Target, an SCP2 domain-containing protein from Saccharomycetales: MSFKTTAPLNGLAKALESDKALRSSSIKQADSVIQFVVKNKEGETKAWKLDLKEAGTLKEISEPSDADISIAVKDADLNKLINGKTSAQKLFMSGKLKVKGNVMKAAIVEKILQKAKPPKAKL

Starting design, a 75-residue minibinder: SPYADRPPTKAEREFQQYAFIRMDRDGKDNPEVQKKASEVLNEYNDLRDAGKLSDKKLKEIMRRFDAVFEEAARQ

A model of the two together, with the target as the first chain:
């Protein structure tokens, strides 16, 4: 399976685990359990659970479960979102971001996902 | 979907701008309104992805979107 977003999402998971300020602010902003189903160009899926209600964790999961917000998106589009090449609004209105639950929360989720973006490249 | 990468039409762009402005202004403090408005927007996207978003259907979507906020204002 080839997913462009696995590495940045694992990086965000580690950042949430090690950075208390990031974890606390993310919980305060989102106050939700968010689930992602990411589909690659081969049609394979990978699911993630972003618990920003209590735990402040991001984990890959084997099967979708209950969440306050459920998001379905292609791997390439999620990668663009993480890297600031598009927005949740643009993806939603073009049908590339399928949201169940509150669409207004997608903008908050966008900001948190963009913290998976690596900082400016080193020399 | 063959429609997923297409730029929005003028009418679609105008509705998209209006919809997000209104949700931010009139739905900001009402999660139930936000959810109901989101359901209408999901239908809009499904119709667009399927190539079934005629001018008539878009006007119907716009009326249903507005009705979410009008009903909330009466309460």
């Amino acid at each position: 399976m080839s997913f462009k977003t696995t590495a940045p999402l694992n990086g965000l998971a580690k950042a949430l685990e090690s950075d208390k300020a990031l974890r606390s602010s993310s919980i305060k902003q989102a106050d939700s359990v968010i689930q992602f189903v990411v589909k690659n160009k081969e049609g394979e899926t990978k699911a993630w659970k972003l618990d920003l209600k209590e735990a402040g964790t991001l984990k890959e999961i084997s099967e979708p479960s209950d969440a306050d917000i459920s998001i379905a998106v292609k791997d390439a589009d999620l990668n663009k979102l993480i890297n600031g090449k598009t927005s949740a609004q643009k993806l939603f209105m073009s049908g590339k971001l399928k949201v169940k639950g509150n669409v207004m929360k997608a903008a908050i989720v966008e900001k948190i996902l963009q913290k998976a973006k690596p900082p400016k490249a080193k020399l | 979907s063959p429609y997923a990468d297409r730029p929005p039409t003028k009418a679609e762009r105008e509705f998209q701008q209006y919809a997000f402005i209104r949700m931010d202004r009139d739905g900001k403090d009402n999660p139930e309104v936000q959810k109901k408005a989101s359901e209408v927007l999901n239908e809009y996207n499904d119709l667009r992805d399927a190539g079934k978003l005629s001018d008539k259907k878009l006007k119907e979507i716009m009326r249903r979107f507005d009705a979410v906020f009008e009903e909330a204002a009466r309460q």

The site centers on the target's helical residues Phe92, Met93, Val103 and Met104, a hydrophobic patch bordered by Lys98 on a strand and Asn102 in a loop. The binder meets it with helices 1 and 2. All structures and outcomes here are computed, with no affinity measured. Each round mutates the baseline, the best binder so far.

Q: What do S38Y and N45D, both in helix 2, do to the starting design?

A: Predicted affinity decreases sharply. The binder's Ser38 and Asn45 originally hydrogen-bond to the target backbone at Val103 and Phe92, respectively. Tyrosine may be too bulky, and aspartate cannot donate a hydrogen bond, but the variant has no reliable pose to confirm either idea.

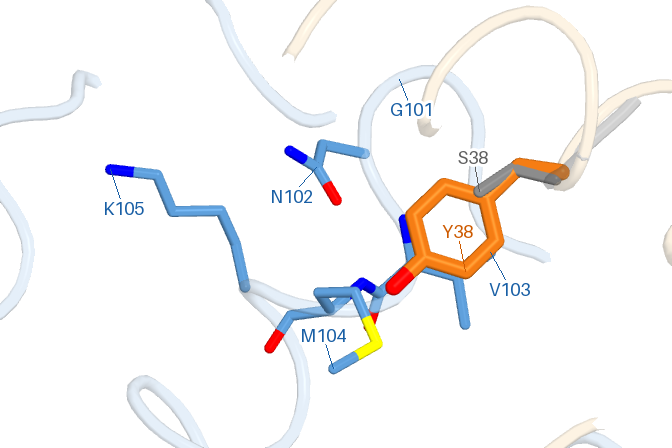
S38Y overlaid on the baseline pose near target Gly101 to Lys105, with the old side chain gray, the new orange and the target blue. These views use one predicted model apiece and draw its polar contacts as dashes; a bond that most other predictions lack is treated as absent in the text.

Q: How does the binder respond to F20R in helix 1 and L41V in helix 2?

A: The modelled interaction gets weaker, and the pose becomes uncertain. Baseline Phe20 rests against the target's Gln89, Phe92, Met93 and Val103, while Leu41 touches target Phe92. A charge probably suits this greasy patch poorly, and valine has less reach.

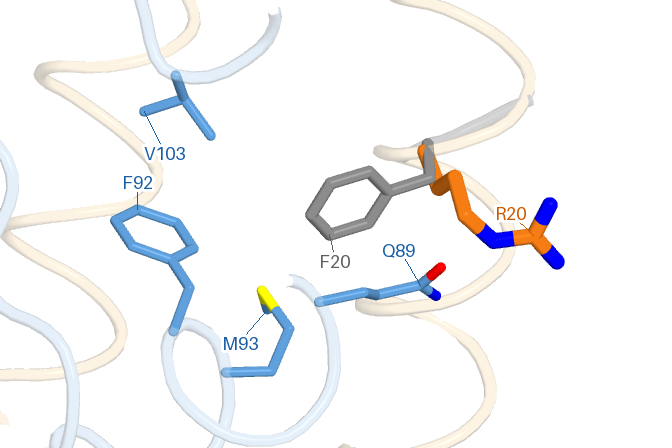
F20R overlaid on the baseline pose beside target Phe92, Met93 and Val103.

Q: What follows from Q34M and D49N in helix 2?

A: Predicted affinity is essentially unchanged, so the baseline stays. Met34 still lies against target Asn102 and Met104 but lacks glutamine's hydrogen bond to Asn102. Neutral Asn49 gives up the salt bridge to target Lys98. Neither polar contact seems essential here.

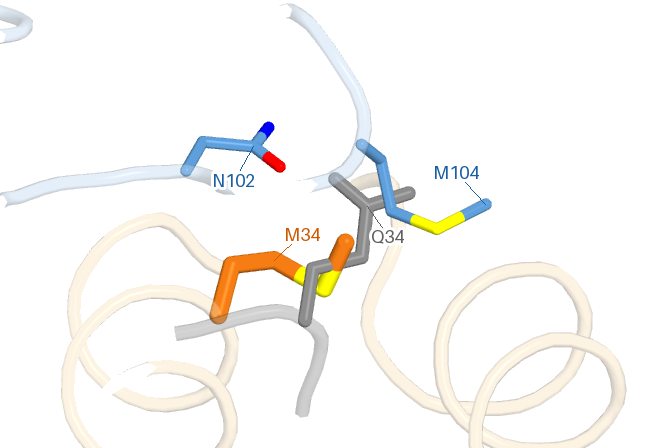
Q34M beside target Asn102 and Met104.

Q: What about S38A with R48E, also in helix 2?

A: The pair is expected to reduce affinity greatly, and no dependable pose emerges. Alanine lacks the hydroxyl that bonds to target Val103, and glutamate cannot replace Arg48 as a donor to the backbone of target Met93. Either loss could matter.

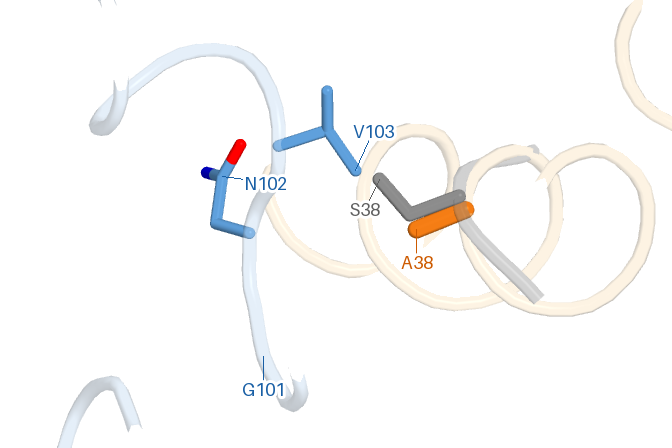
S38A overlaid on the baseline pose near target Gly101, Asn102 and Val103.

Q: How do Q17R and F20W in helix 1 fare?

A: Predicted affinity increases greatly, and this becomes the baseline. Trp20 keeps phenylalanine's partners and also reaches target Ala88, suggesting that the larger ring fills the patch better. Arg17 lies against target Met93, whereas glutamine had no lasting contact. Elsewhere, the binder's Ile21, Tyr3 and Asp5 gain contacts with target Met93, Val37 and Lys74, respectively.

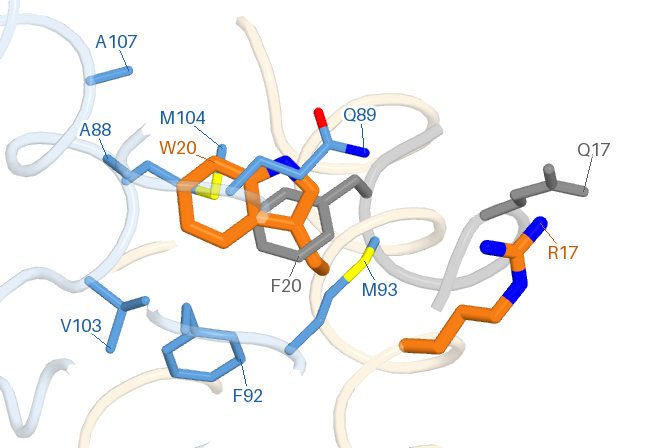
F20W and Q17R near target Ala88, Phe92, Met93 and Val103.

Q: What happens with D24A in helix 1 and S38Q in helix 2?

A: The modelled interaction gets much weaker. Position 24 only grazes target Met104, before and after. Gln38 retains the bond to target Val103 and adds contact with Gly101 and Asn102, but binder Gln34 and Asn42 lose hydrogen bonds. Perhaps the long side chain unsettles its neighbors.

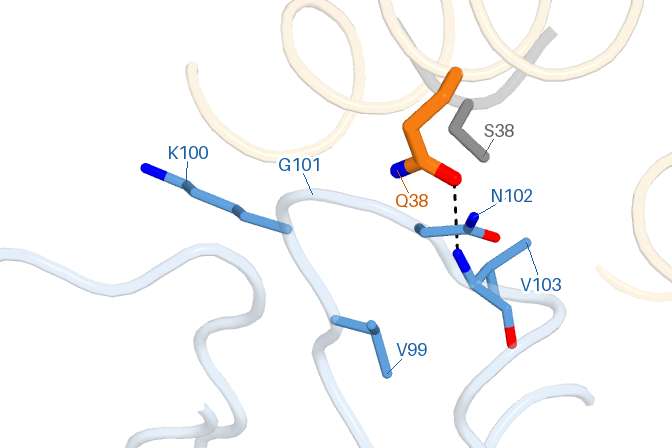
S38Q beside target Gly101, Asn102 and Val103.

Q: What comes of Q16M and D24E in helix 1?

A: Predicted affinity decreases. Met16 touches target Phe92 and Met93 but cannot form glutamine's hydrogen bond to the Met93 backbone, a plausible cost. Glu24 stays peripheral, and binder Tyr3 loses its packing against target Val37 and Lys39.

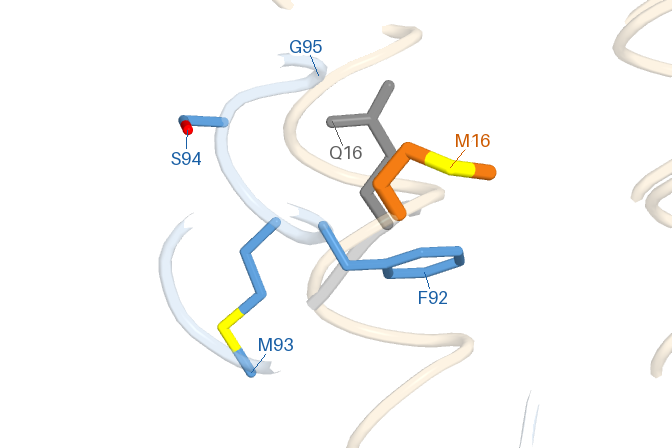
Q16M near target Phe92 and Met93.

Q: And if Q16M is paired with L41M in helix 2?

A: This combination is expected to reduce affinity substantially. Met16 again forfeits the backbone bond, now touching target Met93 and Gly95. Leu41 sits against target Val103, which flexible Met41 only brushes, so branched leucine may fit better.

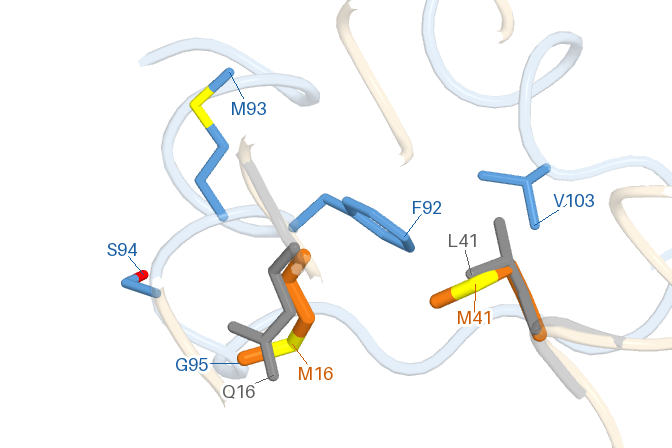
Q16M and L41M near target Phe92, Met93, Gly95 and Val103.

Q: What is the effect of P2W, in the N-terminal loop, with D24S?

A: The modelled interaction gets weaker. The binder's Pro2 touches target Ala72 and Lys98, but Trp2 keeps only Lys98, and neighboring Tyr3 loses packing against target Val37. The bulky ring may displace the loop. Ser24 remains marginal.

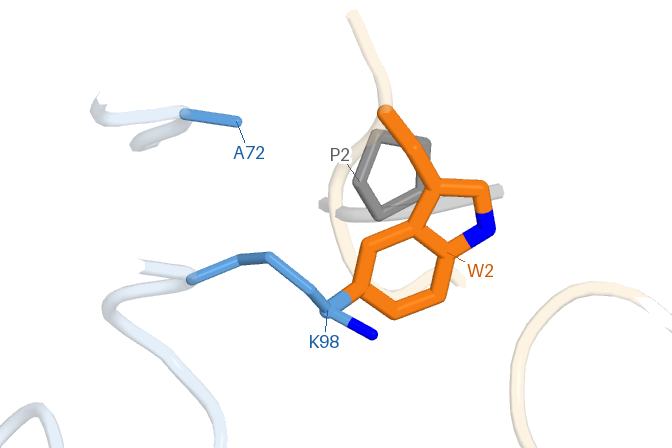
P2W beside target Ala72 and Lys98.

Q: Where do Y3E in that loop and W20F lead?

A: Predicted affinity decreases steeply. Tyr3 lies across the target's strands at Val37, Lys39 and Ala72 to Lys74, bonding to the Val37 backbone. Glu3 makes no persistent contact, despite the nearby lysines. Phe20 picks up target Met104 but loses Ala88 and Met93. Both changes shrink or remove a ring, so both may contribute.

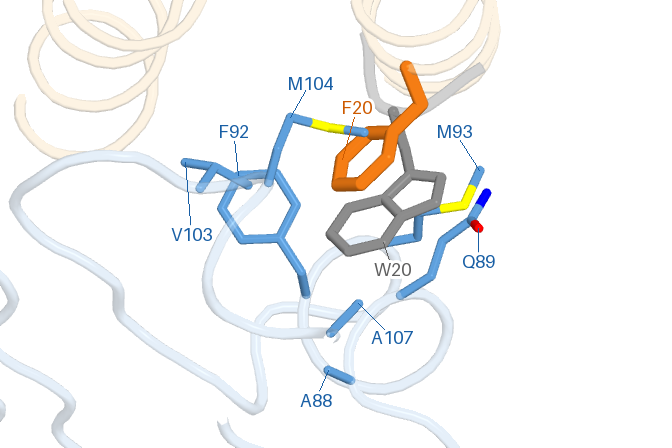
W20F near target Ala88, Phe92, Met93 and Met104.

Q: What about Y3F together with R13L in helix 1?

A: They are expected to enhance affinity, and both enter the baseline. Phe3 covers target Val37 to Lys39, Ala72 and Val73 without tyrosine's hydrogen bond, suggesting that the ring is what counts. Leu13 settles against target Ser94, whereas arginine only skimmed Met93. Binder Gln16 shifts its backbone bond from target Met93 to Phe92, and Pro2's backbone bonds to target Lys98.

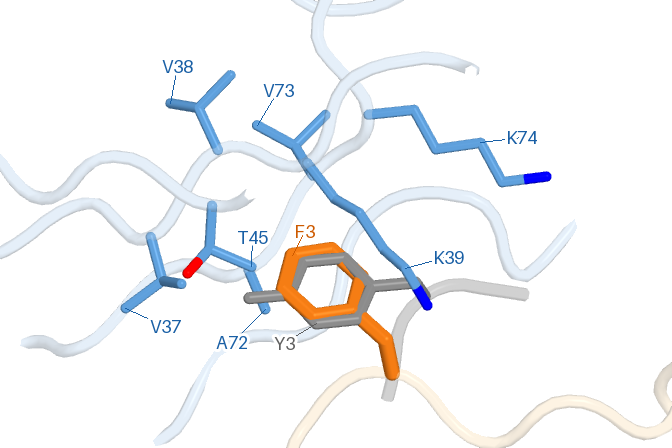
Y3F against target Val37, Val38, Lys39, Ala72 and Val73.

Q: How do S38N and R48M in helix 2 affect the design?

A: The modelled interaction gets stronger, and both are carried forward. In the baseline, Ser38 bonds to the backbone of target Gly101. Asn38 bonds to Val103 instead and nestles against Gly101 and Asn102, much as glutamine did, but its shorter length may fit better. Met48 grazes target Lys98, where arginine had no stable partner. Binder Asp49 also gains a salt bridge to target Lys100.

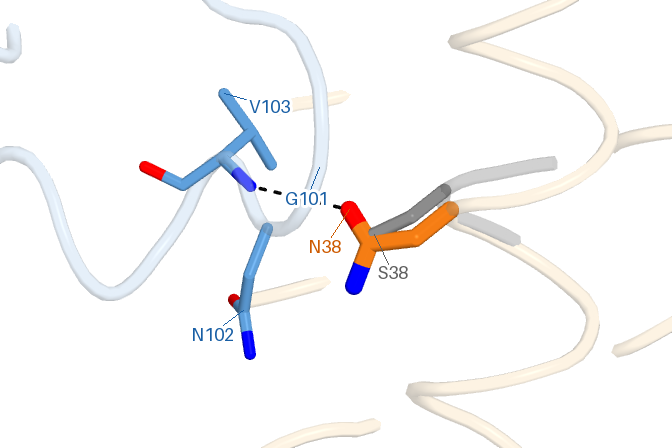
S38N beside target Gly101, Asn102 and Val103.

Q: What results from L13F in helix 1 and D49P in helix 2?

A: Predicted affinity decreases markedly. Phe13 touches target Ser94 as leucine does, while Pro49 loses the salt bridges to target Lys98 and Lys100. Since the round with D49N was neutral, proline's tendency to distort helices may matter beyond the lost charge, though L13F could contribute.

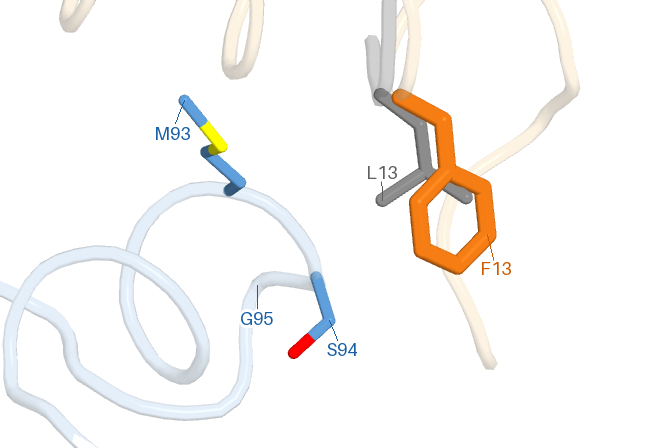
L13F near target Met93, Ser94 and Gly95.

Q: How does the design take W20Q and D24T in helix 1?

A: The modelled interaction gets far weaker, with no trustworthy pose. Baseline Trp20 spans the hydrophobic patch from target Ala88 to Met104, while Asp24 merely brushes Met104. Replacing the ring with smaller, polar glutamine is the likelier cause.

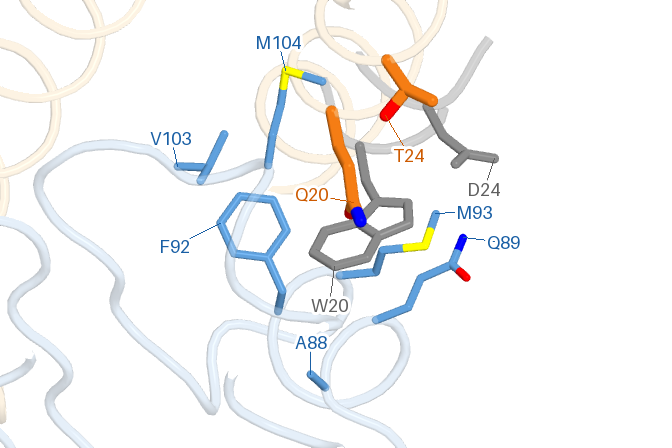
W20Q and D24T near target Ala88, Phe92, Met93 and Met104.

Q: What if W20F and N38S restore the starting residues at those positions?

A: This is expected to reduce affinity considerably. Phe20 loses target Ala88, Val103 and Met104, while Ser38 makes only glancing contact and no longer bonds to Val103. Binder Leu41 loses its packing on Val103 too. This supports tryptophan and asparagine together, without separating their contributions.

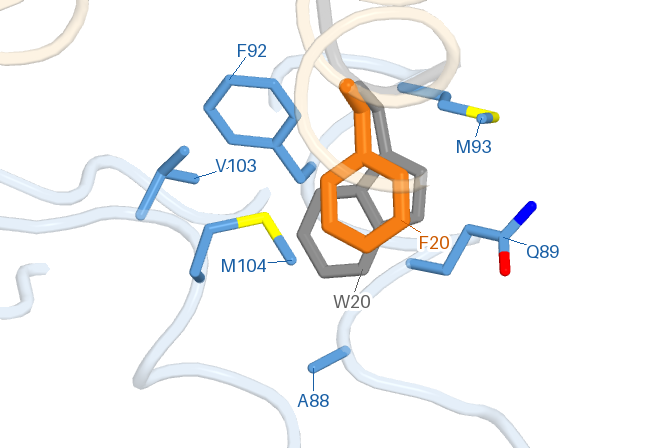
W20F near target Ala88, Phe92, Val103 and Met104.

Q: What do P2A in the loop and D24K in helix 1 do?

A: Predicted affinity holds about level, and neither is kept. Ala2 loses proline's contact with target Ala72 but preserves the backbone bond to Lys98. Lys24 only skims target Gln89 and Met104, so its charge seems to matter little.

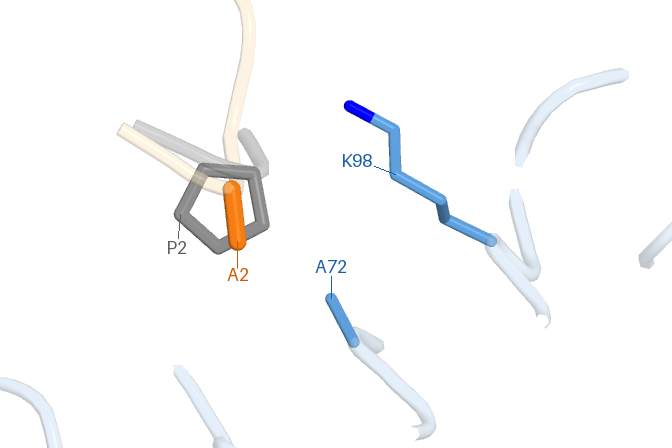
P2A beside target Ala72 and Lys98.

The best design carries Y3F, L13 from R13L, Q17R, F20W, S38N and R48M, with a confidently modelled interface and far higher predicted affinity than the start.

Its sequence: SPFADRPPTKAELEFQRYAWIRMDRDGKDNPEVQKKANEVLNEYNDLMDAGKLSDKKLKEIMRRFDAVFEEAARQ

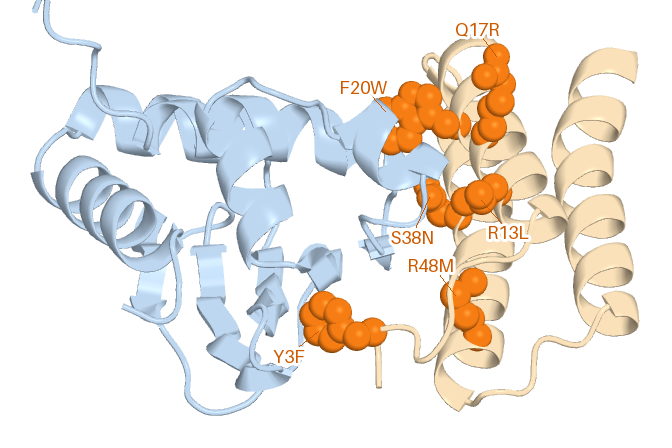
The final complex, target pale blue and binder pale orange, with side chains that differ from the start as orange spheres.

Mutations came in pairs, so single-position preferences are inferences. Above all, the predictions favor a large aromatic at binder position 20, tryptophan among those tried, over the target's Phe92, Met93, Val103 and Met104. They also favor a ring at position 3 against the target's strands, and leucine at 41 against target Val103.

Around that core, they favor polar groups that meet the target backbone: Gln16 at target Phe92, Asn38 at Val103, Asn42 at Gly101 and Asn45 at Val99. The binder's Leu13 and Arg17 add packing on target Ser94 and Met93, and its Asp46 and Asp49 complement the target lysines at 98 and 100. The predictions argue against small polar or charged residues at 20, glutamate at 3, methionine at 16, bulk at 2, long or bulky side chains at 38, and proline at 49.